Interviewer: The target is a TlpA family protein disulfide reductase from Myxococcia: MLLVILVHGLHAGWCTYCKQQAAGMEAMYQNYKQQGLRILLVLFEDEQGSSDHDKLLEYTCSYRDRYGMTFTLAIDPGAEVMDQFFRPTEAGTPLNMLLDKDMTIRFKLEGVIPETLEGNIEALLSEG

The starting nanobody, numbered sequentially along its chain, is: QVQLVESGGGLVQPGGRLRLSCAASGFTSSIFMEQWYRQSPGTERELVAAIYTKNDLTDYGDSVKGRFTISRDNAKTTVYLEMNSLKPEDTATYYCSARIRVTAYWGRGTQVTVSS

Predicted starting complex, target first:
């Protein structure tokens, strides 16, 4: 099985579209994981807008449990690392970056999740 | 200069209603989301309502669903929070917030007090 490293997703607890994406992410992961899909979901603020390390970590654990996530979650308090990946234009969360097996960013999707996300995943997985 | 100014707070009896306004000015980048938060002394800040500027999709905190409504005016320079069926537990300073990417900009807040 060829590994495709998929996604740095960037979510916040106050982000409506993030929560909509979150509701479908486990099903997507299960559908493609045997073909090499991996997911890393990063949270940067809890639902109250706090970037405090302990509060964000607690919230992230509850986020995982709420949506039944079995892939990897991590925190980036205040988006100190992940903010650099947004384009200069003002799109917001969620952020999704799709990386291929060589760790090259192939797609960067900001804001409302486009219907083509799974199609892009399938295309990357089919490259070998 | 980026500025968010809240207004419309005050003293109201339980079961009453209020409308908060937040006027935004000085923004040179597109705001993707506008939000209302509240905080009482000694408590954590709480998200009350949010609205996406692109399509006016809304979301609410569990404690206010069905009682509060967030909306924007036609000129998209003012966001509102309509508060109905107010309870003593709604007493707080209410803050308007605007989001550009991950960065939040905050107003100074307006006080809402619900008491007999």
């Amino acid at each position: 099985m060829l590994l495709v490293i998929l996604v740095h997703g960037l979510h916040a607890g106050w982000c409506t579209y993030c929560k909509q994406q979150a509701a479908g992410m486990e099903a997507m992961y299960q559908n493609y994981k045997q073909q090499g899909l991996r997911i890393l979901l990063v949270l940067f603020e809890d639902e109250q807008g706090s970037s405090d390390h302990d509060k964000l970590l607690e919230y992230t654990c509850s986020y995982r449990d709420r949506y039944g996530m079995t892939f990897t979650l991590a925190i980036d308090p205040g988006a100190e690392v992940m903010d650099q990946f947004f384009r200069p234009t003002e799109a917001g969360t969620p952020l999704n970056m799709l990386l291929d097996k060589d760790m090259t960013i192939r797609f960067k999707l900001e804001g409302v999740i486009p219907e083509t996300l799974e199609g892009n995943i399938e295309a990357l997985l089919s490259e070998g | 200069q980026v500025q968010l100014v809240e207004s419309g707070g005050g003293l109201v009896q339980p079961g009453g209603r209020l409308r908060l306004s937040c006027a935004a000015s000085g923004f040179t980048s597109s705001i993707f989301m506008e939000q209302w938060y509240r905080q009482s002394p000694g408590t954590e800040r709480e998200l009350v309502a949010a609205i996406y500027t692109k399509n006016d999709l809304t979301d609410y905190g569990d404690s206010v669903k069905g009682r509060f409504t967030i909306s924007r005016d036609n000129a998209k320079t003012t966001v509102y929070l309509e508060m109905n069926s107010l309870k003593p537990e709604d007493t707080a300073t209410y803050y308007c917030s605007a989001r550009i990417r991950v960065t939040a900009y905050w107003g100074r807040g307006t006080q809402v007090t619900v008491s007999s």

Designer: All structures and effects on binding here are computed predictions, not measurements.

Interviewer: The first design changes the binder's tyrosine 52 to leucine in CDR2 and arginine 101 to lysine in CDR3. What happens?

Designer: A large predicted loss, with no reliable pose. Tyr52 originally packs against the target's Thr16 and Tyr17 and hydrogen-bonds to their backbone, which leucine's side chain cannot do. Arg101 pairs with the target's Asp83 and touches Phe86; lysine keeps the charge but lacks the flat guanidinium group. Either could matter.

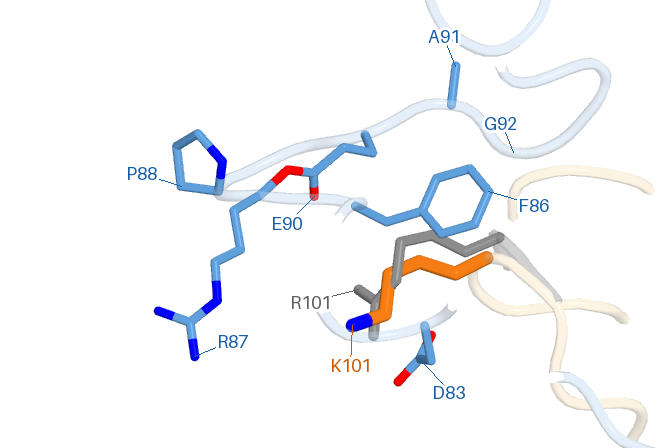
Arginine 101 to lysine near Asp83 and Phe86, with the old side chain gray, the new one orange and target residues blue. Only one of the repeated predictions is pictured each time, with dashes for its possible hydrogen bonds; a bond that most other predictions lack is treated as absent in the text.

Interviewer: And tyrosine 52 to isoleucine with arginine 101 to phenylalanine?

Designer: Predicted affinity is far lower, and the placement is again uncertain. Both replacements are nonpolar, so neither can reproduce the original hydrogen bonds or salt bridge.

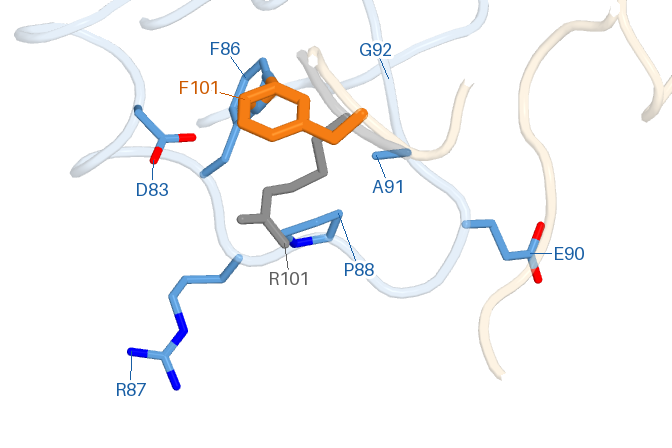
Arginine 101 to phenylalanine beside the target's Asp83 and Phe86.

Interviewer: What about asparagine 55 to aspartate in CDR2, with valine 102 to alanine in CDR3?

Designer: That is predicted to be beneficial and becomes the baseline. Asp55 keeps the hydrogen bond to the target's Tyr17 and adds packing. Ala102 still touches the target's Phe44, but trades valine's other packing for a backbone hydrogen bond to Asp83. A smaller side chain may let the loop approach more closely, though the credit cannot be divided.

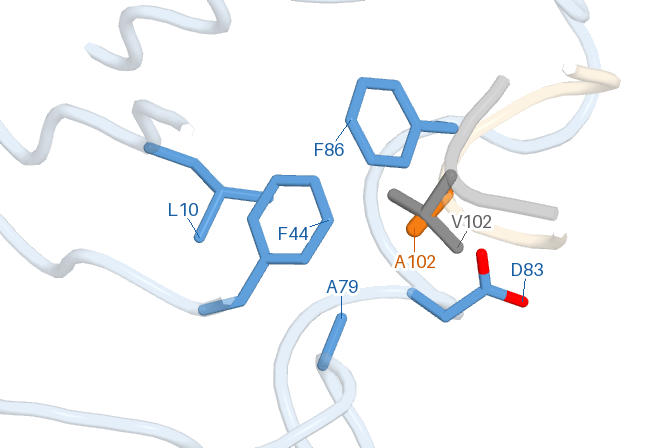
Valine 102 to alanine among the target's Phe44, Ala79, Asp83 and Phe86.

Interviewer: From there, aspartate 55 to valine and arginine 99 to methionine?

Designer: The pair is predicted to be strongly deleterious, leaving no dependable pose. Valine cannot hydrogen-bond to the target's Tyr17. In CDR3, Arg99 lies against the target's Trp14 and forms a salt bridge with Glu45; methionine might pack, but has no charge.

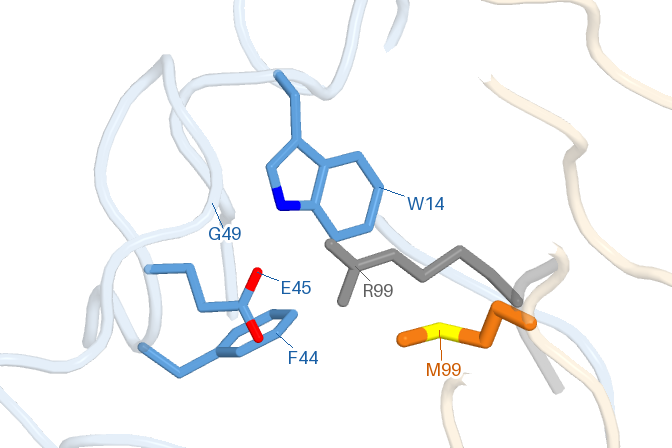
Arginine 99 to methionine, laid onto the earlier pose near the target's Trp14 and Glu45.

Interviewer: How do phenylalanine 32 to leucine and glutamine 35 to proline fare in CDR1?

Designer: They bring a large predicted loss and an unresolved binding position. The baseline's Phe32 rests on the target's Trp14 and Gly92, while Gln35 only grazes Trp14. Leucine offers less flat surface, and proline may distort the nanobody's backbone.

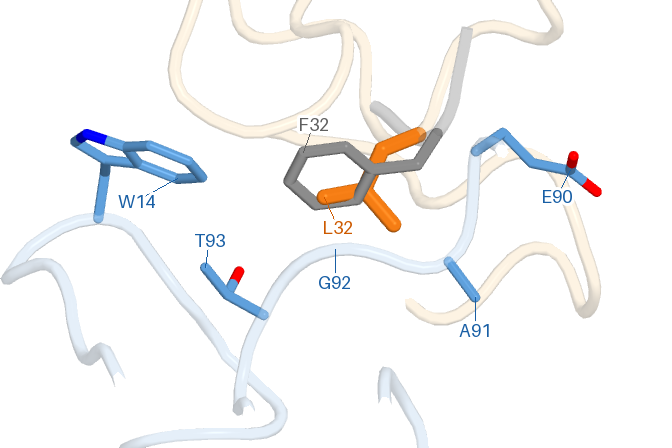
Phenylalanine 32 to leucine near the target's Trp14 and Gly92.

Interviewer: What of tyrosine 52 to lysine with aspartate 55 to serine?

Designer: Predicted affinity falls sharply, and no convincing pose emerges. Both positions normally hold the target's Tyr17. Flexible, charged lysine is probably a poor substitute for a ring there, and serine may be too short.

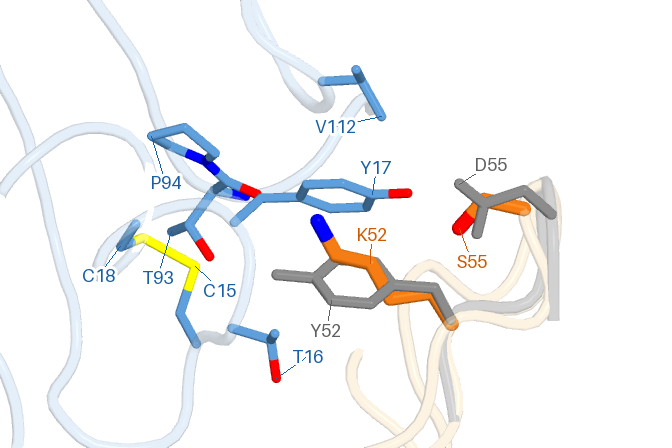
Tyrosine 52 to lysine and aspartate 55 to serine, laid onto the earlier pose by the target's Thr16 and Tyr17.

Interviewer: Suppose tyrosine 52 to lysine comes with aspartate 55 to asparagine instead?

Designer: Another large predicted loss, with the pose still unsettled. Asn55 hydrogen-bonds to the target's Tyr17 in the starting design, so suspicion falls mainly on replacing Tyr52.

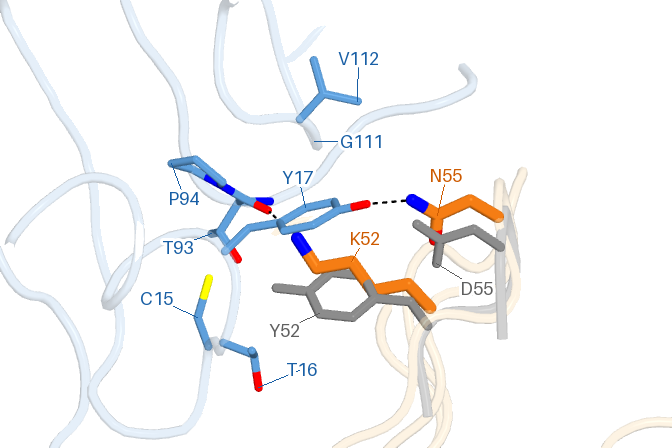
Tyrosine 52 to lysine and aspartate 55 to asparagine near the target's Thr16 and Tyr17.

Interviewer: And phenylalanine 32 to lysine, with aspartate 59 to threonine in CDR2?

Designer: This is predicted to be highly deleterious, without a trustworthy pose. Lysine puts a charge where a ring meets the target's Trp14. Asp59 hydrogen-bonds to the target's Thr16 and pairs with Lys19, a salt bridge that neutral threonine cannot make.

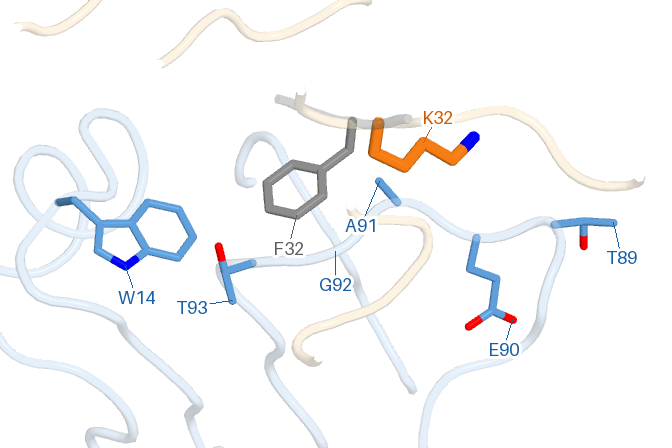
Phenylalanine 32 to lysine beside the target's Trp14 and Gly92.

Interviewer: What comes of leucine 57 to isoleucine in CDR2 and arginine 101 to tryptophan?

Designer: Predicted affinity is much lower. Trp101 extends arginine's packing on the target's Phe86 to Leu10, Pro88, Ala91 and Leu95, and hydrogen-bonds to Asp83. But Ile57 loses the target's Thr16, keeping only Tyr17, and the binder's framework Leu47 loses its backbone hydrogen bond to Gln48. Extra local contact may come at the expense of the overall fit.

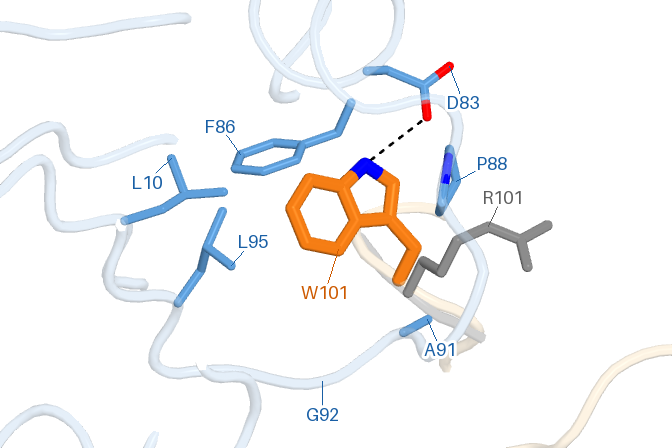
Arginine 101 to tryptophan among the target's Leu10, Asp83, Phe86 and Pro88.

Interviewer: How about serine 30 to tryptophan in CDR1 and threonine 103 to lysine in CDR3?

Designer: A predicted gain, and both enter the baseline. Neither old residue makes steady contact. Trp30 now reaches the target's Glu90, and Lys103 brushes Asp83. Added surface and a positive charge near acidic residues could each help.

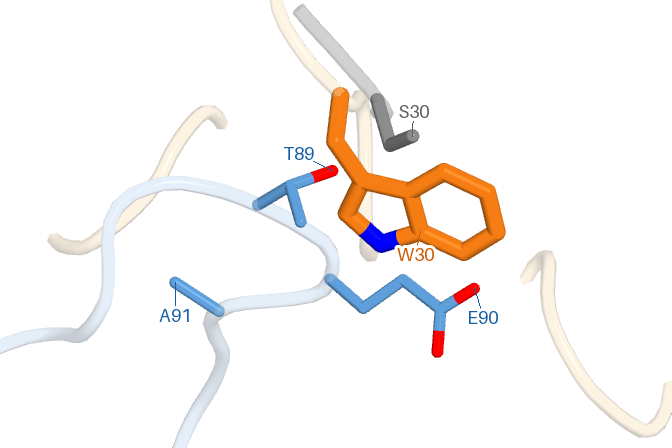
Serine 30 to tryptophan by the target's Thr89, Glu90 and Ala91.

Interviewer: What does phenylalanine 32 to isoleucine do alone?

Designer: It causes a large predicted loss. Phe32 spans the target's Trp14, Ala91, Gly92 and Thr93, whereas isoleucine retains only Ala91 and Gly92. The binder's Leu47 also loses its bond to Gln48, and new Lys103 contacts, including a salt bridge to the target's Glu80, do not compensate. This single substitution suggests that the ring's breadth matters.

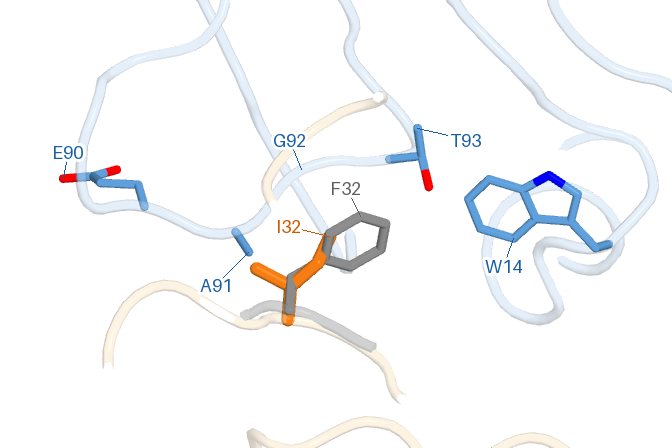
Phenylalanine 32 to isoleucine near the target's Trp14, Ala91, Gly92 and Thr93.

Interviewer: And methionine 33 to leucine with glutamate 34 to methionine, both in CDR1?

Designer: Predicted affinity is higher, making this the baseline. Leu33 packs on the target's Trp14 as methionine does, and position 34 stays out of steady contact. The binder's Phe32 shifts from Trp14 to Tyr17, Tyr52 exchanges its bond to Tyr17's backbone for one to Thr16, and Asp55 stops packing on Tyr17. These trades don't clearly explain the gain.

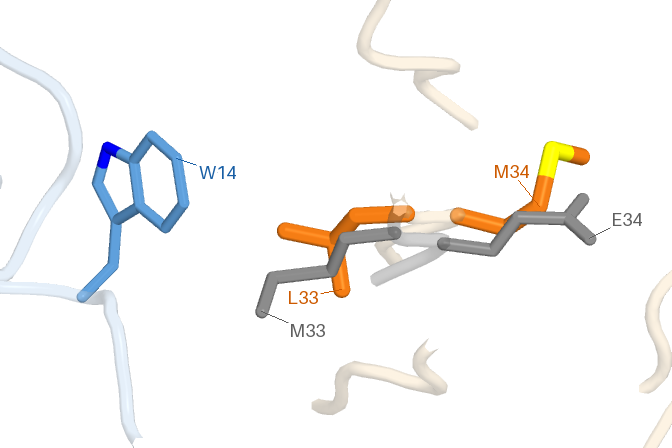
Methionine 33 to leucine and glutamate 34 to methionine, with the target's Trp14.

Interviewer: What about tryptophan 30 to glutamate and lysine 103 to arginine?

Designer: They are predicted to be deleterious. Glu30 gives up packing on the target's Glu90 and Ala91, perhaps through charge repulsion. In this baseline Lys103 bonds to the target's Gly78 backbone and pairs with Glu80, whereas arginine merely skims Asp83. The binder's Phe32 also returns to Trp14, and Tyr52 loses its new bond.

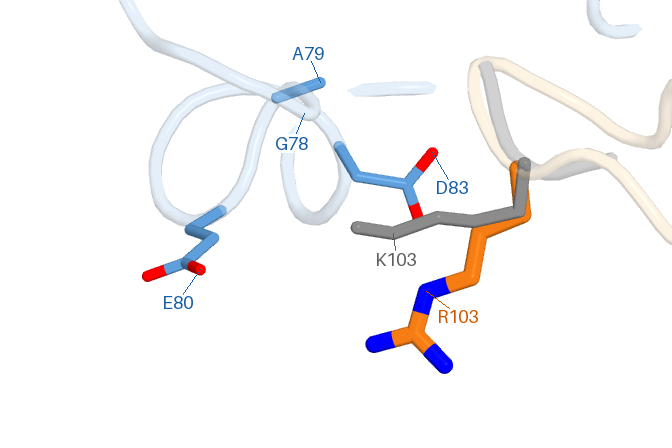
Lysine 103 to arginine near the target's Gly78, Glu80 and Asp83.

Interviewer: Then leucine 33 to isoleucine with alanine 102 to leucine?

Designer: The predicted loss is large. Ile33 still meets the target's Trp14. Leu102 adds contact with Phe86 but loses the backbone bond to Asp83, while the binder's Arg101 stops packing on both and moves to Pro88. Tyr52 also loses its new Thr16 bond. Crowding at 102 is plausible, though not isolated.

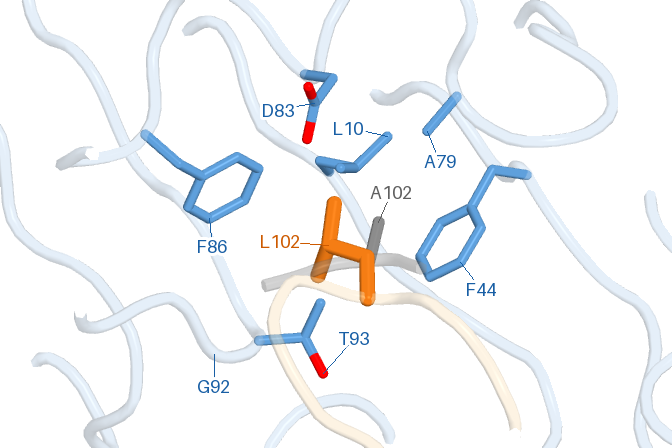
Alanine 102 to leucine among the target's Phe44, Asp83 and Phe86.

Interviewer: And aspartate 56 to glycine in CDR2?

Designer: It is predicted to be beneficial and is kept. Neither residue steadily touches the target, but neighbouring Asp55 regains its packing on the target's Tyr17. Glycine's flexibility may help the loop settle.

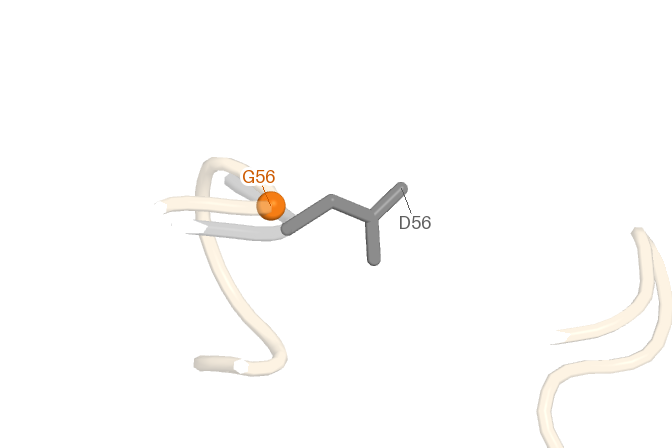
Aspartate 56 to glycine, with no target residue close enough to draw.

Interviewer: Which design comes out best?

Designer: That last one, with a confidently modelled interface and far higher predicted affinity than the start. It carries Trp30, Leu33, Met34, Asp55, Gly56, Ala102 and Lys103: QVQLVESGGGLVQPGGRLRLSCAASGFTSWIFLMQWYRQSPGTERELVAAIYTKDGLTDYGDSVKGRFTISRDNAKTTVYLEMNSLKPEDTATYYCSARIRAKAYWGRGTQVTVSS

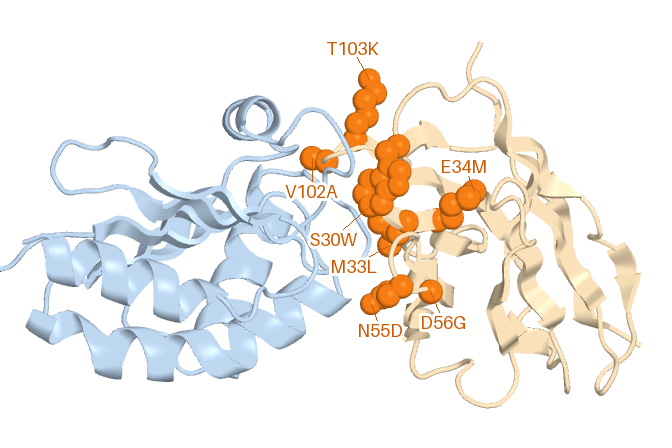
The final complex, with the target pale blue, the binder pale orange and changed side chains as orange spheres.

Interviewer: What does this target want from a binder?

Designer: The predictions favor aromatic rings at binder positions 32 and 52, around the target's Thr16, Tyr17 and Gly92, supported by Asp55, Leu57 and Asp59. They favor Leu33 and Arg99 against the target's Trp14, arginines at 99 and 101 pairing with Glu45 and Asp83, and a small residue at 102. Trp30 covers the target's Glu90 and Ala91, Gly56 seems to help indirectly, and framework residues including Leu47 hold Gln48.

The predictions argue against losing either ring, adding bulk at 102 or placing an acid at 30. Most of that evidence comes from paired substitutions; only the preferences for Phe32 over isoleucine and Gly56 over aspartate rest on single changes.